# Nanobody edits against high-potential iron-sulfur protein isozyme 2

The nanobody covered a surface made mostly of loops on high-potential iron-sulfur protein isozyme 2 from Ectothiorhodospiraceae, where leucine and valine side chains lay among serine, threonine and accessible backbone groups. All structures and outcomes here were computed rather than measured, so each ranking was only a prediction about binding.

Target sequence: MERLSEDDPAAQALEYRHDASSVQHPAYEEGQTCLNCLLYTDASAQDWGPCSVFPGKLVSANGWCTAWVAR

Starting nanobody: EVQLVESGGGLVQPGGSLRLSCAASGFFDSFNMMGWFRQAPGQEREFVALIITIFDSTDYSDSAKGRFTISRDNAKNTVYLQMNSLKPEDTGVYFCAAMKFRKDYDPGKDNLYWGQGTQVTVSS

A model of the two together, with the target as the first chain:
């Protein structure tokens, strides 16, 4: 499966970043990452894993987007 | 206050079909995402299907793909799950989930809502 690019239109629409520590979005809270997101469907994938919001793509486990919700 | 009400669960034989419905109330805004998760006894809640309105897209778990179809009534905050070719492994409580993306909604940081669940039992 291909890795999601931060320049992908879907990634831009949801303000996805590979590294949550670089996020300055007002809704971001420290500690939120793809790894602890409900929509990251393989919680064992420590580097890159599938995300239901970006079907067919891998997202960074340390990333974040505006669709983030707690597991 | 947002409330999600699931319906359509029941007992069916293997190979049978069920149609689940989930109606959201208490908001005059549309959700950005609605979907279904399920939980079998002794197991963690697992993803089944998702519909995302801004991309007009769906995603399915490997176990649901080809057998289940998620759809939405655009006039209402209602989502459906058509489940065909049901197997005993599909047995569990099915929960509706709805979310507004964080960019548009932040009341105390809760942006994910769950229904109470509807039981699906697939057994001879």
């Amino acid at each position: 499966m291909e890795r999601l690019s931060e320049d992908d239109p879907a990634a831009q629409a949801l303000e996805y970043r590979h590294d949550a520590s670089s996020v300055q979005h007002p809704a971001y809270e420290e500690g939120q990452t793809c790894l602890n997101c409900l929509l990251y469907t393989d919680a064992s994938a420590q580097d890159w894993g599938p995300c239901s919001v970006f079907p067919g793509k891998l997202v960074s486990a340390n990333g974040w987007c505006t669709a983030w919700v707690a597991r | 206050e947002v409330q999600l009400v699931e319906s359509g669960g029941g007992l069916v034989q293997p190979g049978g079909s069920l149609r689940l419905s989930c109606a959201a109330s208490g908001f005059f805004d549309s959700f950005n995402m609605m979907g279904w998760f399920r939980q079998a006894p002794g197991q963690e809640r697992e993803f089944v299907a998702l519909i995302i309105t801004i991309f007009d897209s769906t995603d399915y778990s490997d176990s649901a793909k080809g057998r289940f179809t998620i759809s939405r009534d655009n006039a209402k905050n209602t989502v459906y799950l058509q489940m065909n070719s049901l197997k005993p492994e599909d047995t569990g409580v099915y929960f509706c989930a709805a979310m507004k993306f964080r960019k548009d909604y932040d009341p105390g940081k809760d942006n994910l809502y769950w229904g109470q669940g509807t039981q699906v039992t697939v057994s001879s």

Numbering is sequential along each chain and follows no antibody scheme. Every edit was made in the nanobody, and each mutant was compared with its parent, the best design up to that point.

1. M99T+R102W changed two CDR3 residues. Met99 had rested on target Val69, while Arg102 had formed a salt bridge with target Glu29, hydrogen-bonded to the backbone of Ala27 and Thr66, and lain against Thr66 and Trp68. The mutant ranked far worse and could not be placed reliably on the target. Losing the arginine's polar contacts was a plausible cause, though the shorter residue at 99 may have contributed.

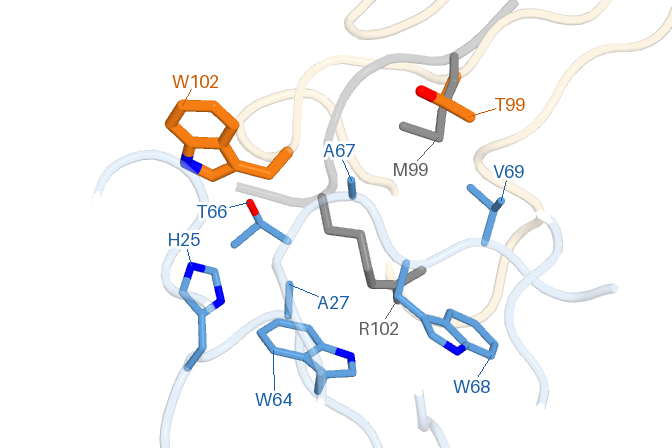
R102W and M99T laid onto the parent's pose near target Thr66, Trp68 and Val69, with old side chains gray, new ones orange and target residues blue. Throughout, dashed lines are the polar contacts of just the one model drawn; a bond that most other predictions lack is treated as absent in the text.

2. M99L+K109E replaced the methionine on target Val69 and reversed the charge of a CDR3 lysine that had no lasting target contact. It ranked worse. Leu99 reached target Leu39 as well as Val69, and Glu109 stayed off the surface, so the contacts did not explain the decline.

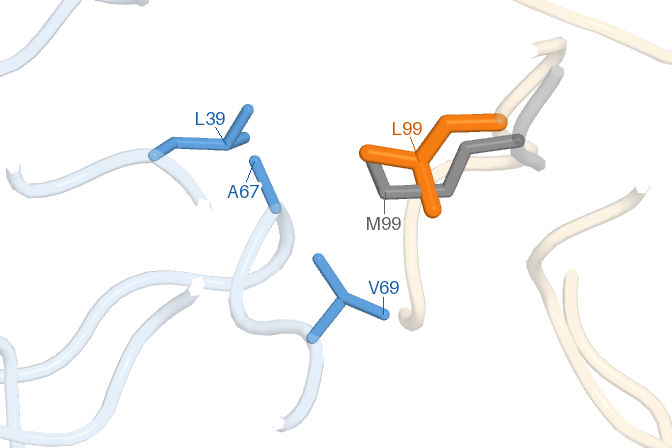
M99L beside target Leu39, Ala67 and Val69.

3. D59W+M99F put aromatic rings in place of CDR2 Asp59, which had hydrogen-bonded to target Ser52 and touched Pro55, and of the methionine on target Val69. The pair ranked far worse, and no dependable binding arrangement emerged. Either ring may have been too bulky for its site.

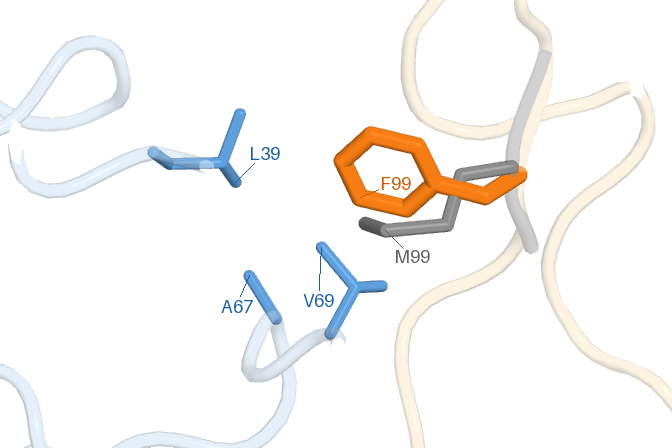
M99F with target Leu39, Ala67 and Val69.

4. M99I+D104P again changed the residue on target Val69, along with a CDR3 aspartate that had no steady partner on the target. This mutant ranked better and became the parent. Ile99 spanned target Leu39 and Val69, and Pro104 settled against target His25 and Pro26. Binder Leu50 also gained contact with target Leu39 and Val53, and binder Asn111 with target Val69. Fuller hydrophobic packing and a stiffer CDR3 could both have helped, but neither edit could be credited alone.

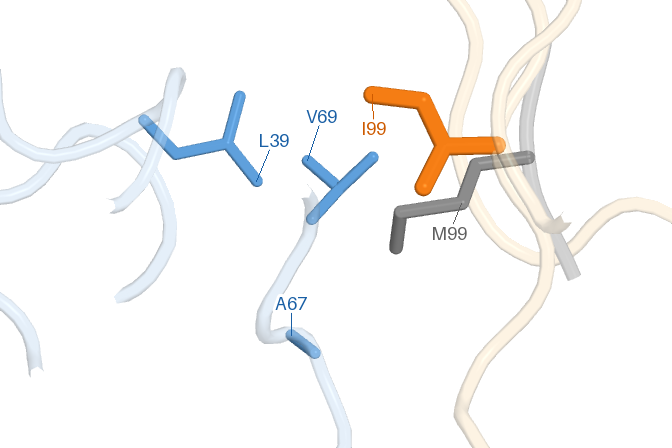
M99I near target Leu39, Ala67 and Val69.

5. D59V+L112N altered Asp59, which lay against target Ser52 and Pro55, and CDR3 Leu112, which covered target Leu38 and Val69. The result ranked far worse, with its position on the target left uncertain. An amide was probably a poor partner for those aliphatic side chains, since burying it costs hydrogen bonds to water, although Val59 may have shared the blame.

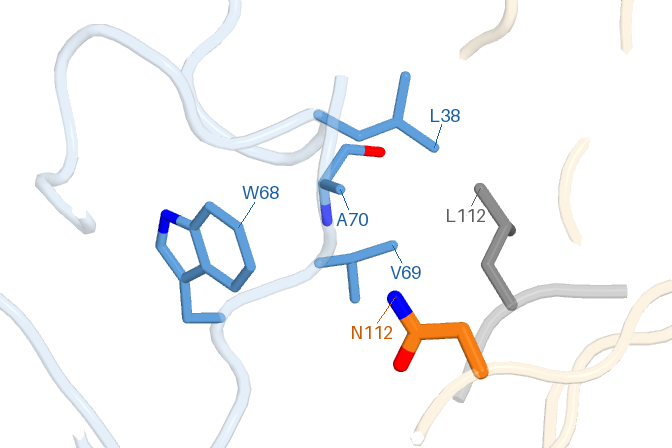
L112N among target Leu38, Trp68, Val69 and Ala70.

6. I99L exchanged the isoleucine on target Leu39 and Val69 for its isomer. It ranked worse. Leu99 touched the same residues, but binder Leu50 lost contact with target Leu39. With size and hydrophobicity nearly unchanged, shape was the likely difference: isoleucine branches closer to the backbone and seemed to fit this spot more snugly.

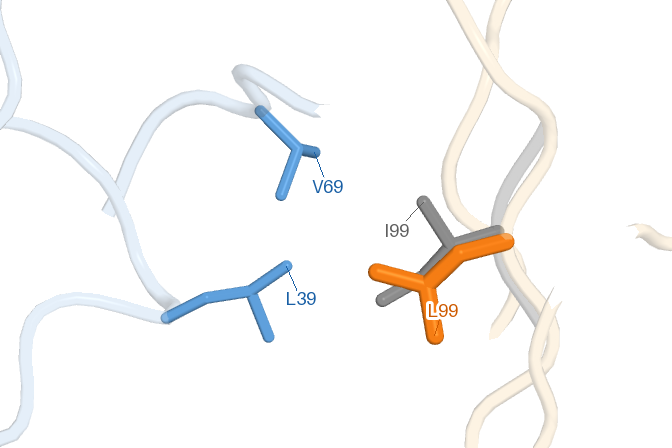
I99L next to target Leu39 and Val69.

7. D59L+R102G replaced the aspartate on target Ser52 and Pro55 and removed the arginine side chain that reached target Ala27, Glu29, Thr66 and Trp68. This combination ranked far worse and gave no trustworthy model of the complex. Glycine probably sacrificed packing and loosened CDR3. However, every mutant so far with a hydrophobic residue at 59 had also fared badly, so the cause remained ambiguous.

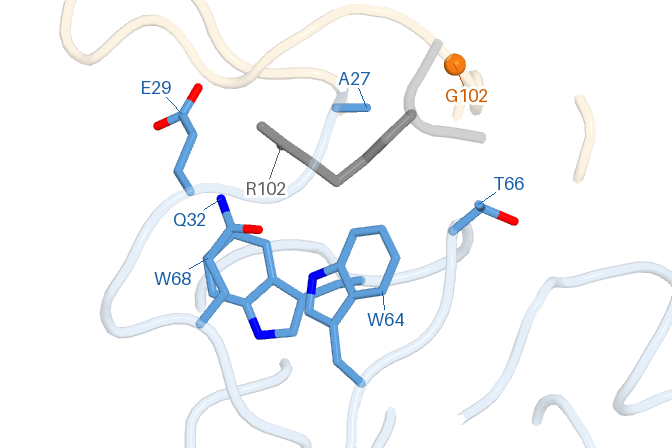
R102G laid onto the parent's pose near target Ala27, Glu29, Thr66 and Trp68.

8. L50N put an amide in CDR2 where leucine had touched target Leu39, Ser52 and Val53. The mutant ranked better, and the edit was carried forward. Asn50 hydrogen-bonded to both the side chain and the backbone of target Ser52, which suggested that a polar partner for the serine was worth more than the leucine's packing. Elsewhere, binder Met33 left target Ala67, and binder Arg102 traded its bonds to target Ala27 and Glu29 for packing against Ala27 and a hydrogen bond to the Trp68 backbone.

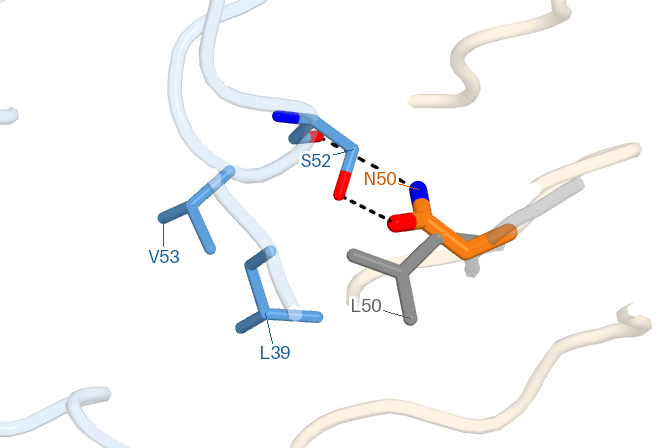
L50N beside target Leu39, Ser52 and Val53.

9. T58W enlarged a CDR2 residue that only grazed target Pro55. The ranking was essentially unchanged, and the parent stayed. Trp58 came no more into play than the threonine had, presumably because this position lay at the rim. Binder Asn50 lost its bond to the backbone of target Ser52 without evident cost.

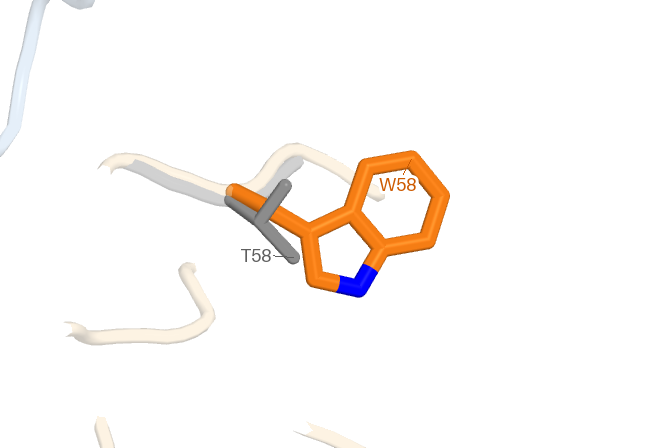
T58W, with no target residue close enough to be drawn.

10. P104Q substituted a flexible, polar residue for the proline against target His25 and Pro26. It ranked about level with the parent and was not kept. Gln104 merely brushed target His25, Pro26 and Ala27. Binder Met33 also lost contact with target Leu39, and binder Asn111 lost a hydrogen bond to the backbone of target Trp68. The proline's packing therefore seemed dispensable in this parent.

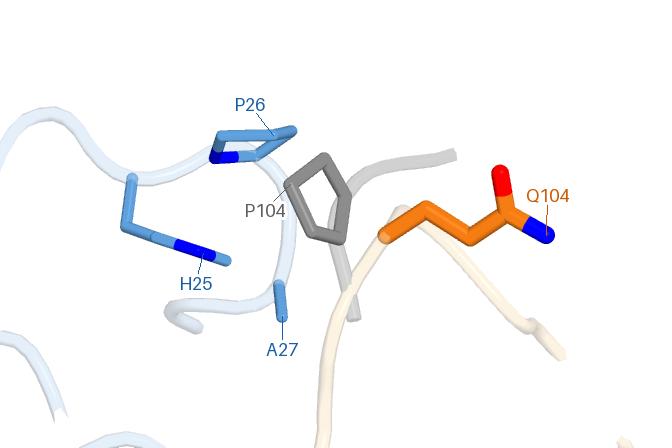
P104Q near target His25, Pro26 and Ala27.

11. M33L+I52L placed leucines at CDR1 Met33, which touched target Leu39, and CDR2 Ile52, which touched target Val53. Together they ranked better and gave the new parent. Each leucine kept its predecessor's partner, and binder Phe101 gained contact with target Thr66. A subtly closer hydrophobic fit may have been responsible, but the two contributions were not separated.

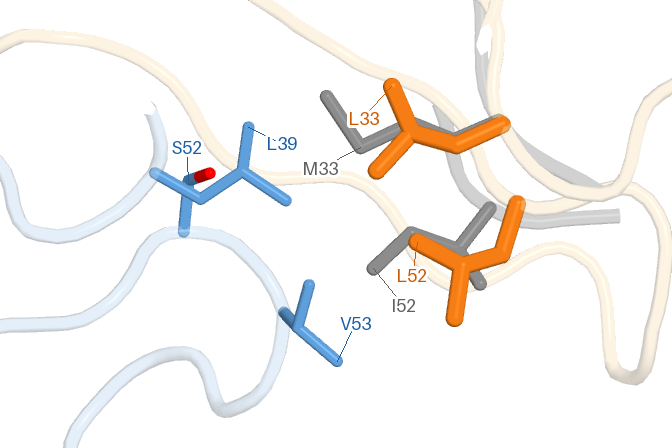
M33L and I52L with target Leu39, Ser52 and Val53.

12. F28T removed a CDR1 ring that had no persistent contact with the target. The mutant ranked much the same, leaving the parent in place. Thr28 did not engage the target either, which probably accounted for the indifference.

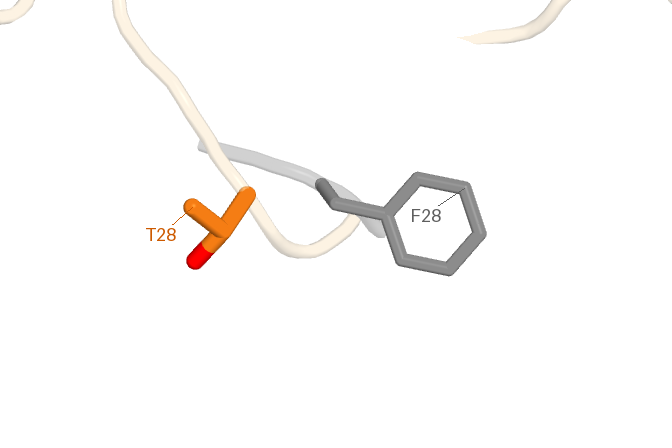
F28T, with no target residue near enough to show.

13. R102Y replaced the arginine that lay along target Thr66 and Trp68 and hydrogen-bonded to the backbone of each. The ranking hardly moved, and the edit was not retained. Tyr102 leaned instead on target His25 and Ala27, while binder Pro104 lost its contact with that histidine. The new packing may have offset the lost bonds, and a positive charge was apparently unnecessary here.

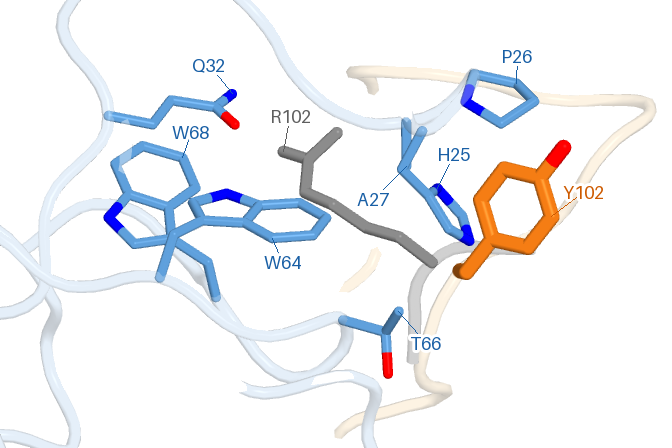
R102Y among target His25, Ala27, Thr66 and Trp68.

14. R102K+P104G changed the same arginine on target Thr66 and Trp68, together with the proline on target His25. This mutant ranked on a par with the parent, which was kept. Lys102 preserved the main-chain hydrogen bond to target Thr66 and lay against Ala27, Trp64, Thr66 and Trp68. Gly104 scarcely reached the target, and binder Phe101 lost contact with target Thr66. Lysine's long side chain seemed an adequate stand-in for arginine's.

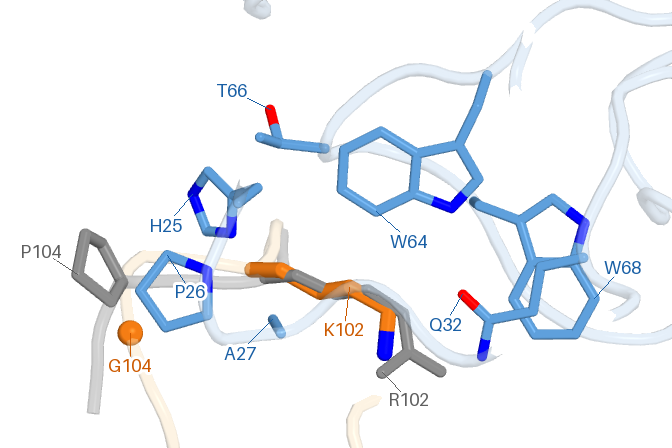
R102K and P104G near target His25, Ala27, Trp64, Thr66 and Trp68.

15. S57L+L112Y altered a CDR2 serine that skimmed target Val53 and Pro55, and the leucine covering target Leu38 and Val69. It ranked far worse. Leu57 made no steady contact, and Tyr112 held on to target Val69 but lost Leu38. As with the earlier asparagine, a poor fit at 112 was a likely explanation, although neither substitution there was tested alone.

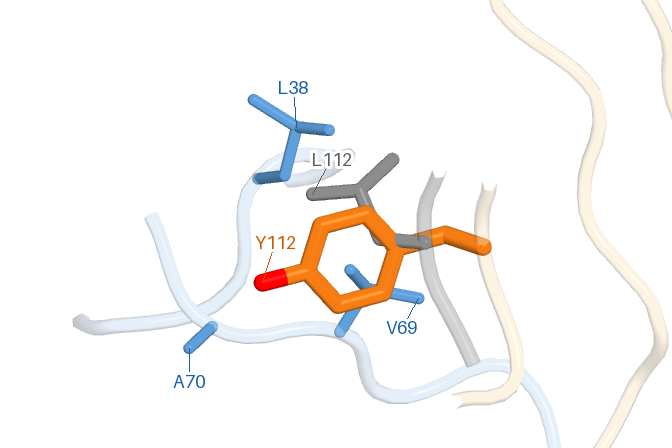
L112Y beside target Leu38, Val69 and Ala70.

16. T58V swapped a hydroxyl for a methyl group on the residue just within reach of target Pro55. The mutant ranked about the same and was not carried forward. Val58 remained equally peripheral, consistent with a position that contributed little to the interface.

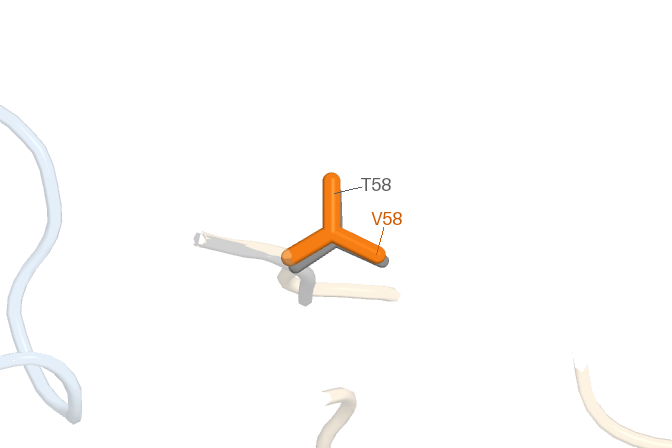
T58V, with no target residue close enough to appear.

17. N50L+T58I restored leucine in place of the asparagine bonded to target Ser52 and changed the threonine near target Pro55. The pair ranked far worse. Leu50 touched target Ser52 and Val53 without the hydrogen bonds, and Ile58 stayed marginal. Binder Leu33 lost target Leu39, while the backbone of binder Gly108 gained a hydrogen bond to target Glu29. Since other edits at 58 had been neutral and L50N alone had helped, losing the asparagine was the probable cause.

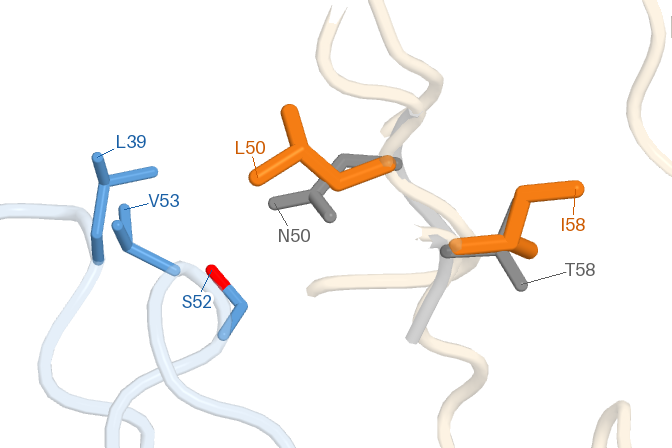
N50L and T58I with target Leu39, Ser52 and Val53.

18. F101Y+K103S added a hydroxyl to the CDR3 ring resting on target Leu14, Thr66 and Ala67, and shortened a lysine that lightly touched target His25 and Ala27. This mutant ranked worse. Tyr101 kept the same partners, and Ser103 grazed only target Ala27. The contacts gave no clear reason, though a hydroxyl may have been unwelcome in a largely nonpolar site.

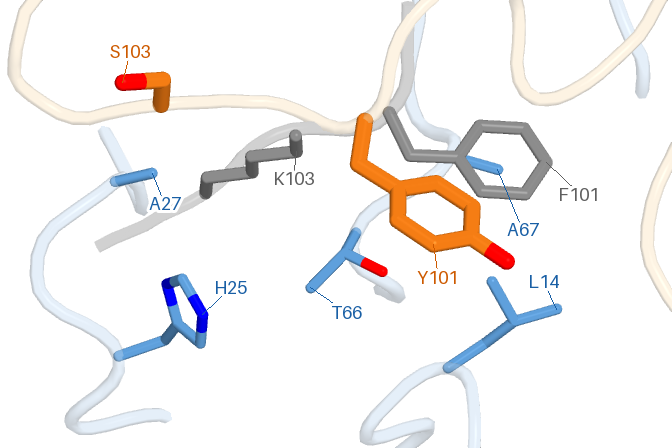
F101Y and K103S near target Leu14, His25, Ala27, Thr66 and Ala67.

The best design was mutant 11, which carried M33L+L50N+I52L+M99I+D104P. It ranked far better than the starting nanobody, and its interface was predicted with confidence.

Final nanobody: EVQLVESGGGLVQPGGSLRLSCAASGFFDSFNLMGWFRQAPGQEREFVANILTIFDSTDYSDSAKGRFTISRDNAKNTVYLQMNSLKPEDTGVYFCAAIKFRKPYDPGKDNLYWGQGTQVTVSS

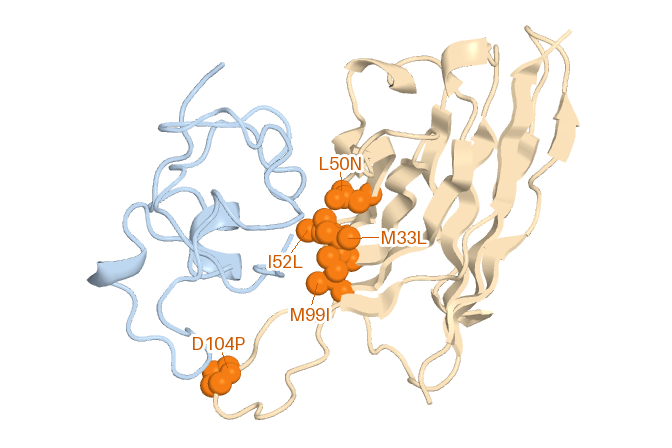
The whole final complex, with the target pale blue, the binder pale orange and the side chains that differ from the start as orange spheres.

Overall, the predictions favored a closely fitted hydrophobic cover over target Leu38, Leu39 and Val69. Binder Leu33, Ile99 and Leu112 supplied it, supported by framework Phe37 and Trp114, and isoleucine was preferred to leucine at 99. Target Ser52 was best served by a hydrogen-bonding asparagine at binder position 50. Around it, binder Phe47 covered target Thr41 and Ser52, binder Leu52 met target Val53, and binder Asp59 lay against target Ser52 and Pro55. In CDR3, Phe101 provided a nonpolar ring for target Leu14, Thr66 and Ala67, while position 102 accepted arginine, lysine or tyrosine, all large enough to lie along the target. Binder positions 28, 58 and 104 appeared tolerant.

The predictions argued most directly against leucine at 50 or 99. On the weaker evidence of paired edits, they also disfavored hydrophobic replacements for Asp59, threonine or phenylalanine at 99, tyrosine at 101, glycine or tryptophan at 102, and asparagine or tyrosine in place of Leu112.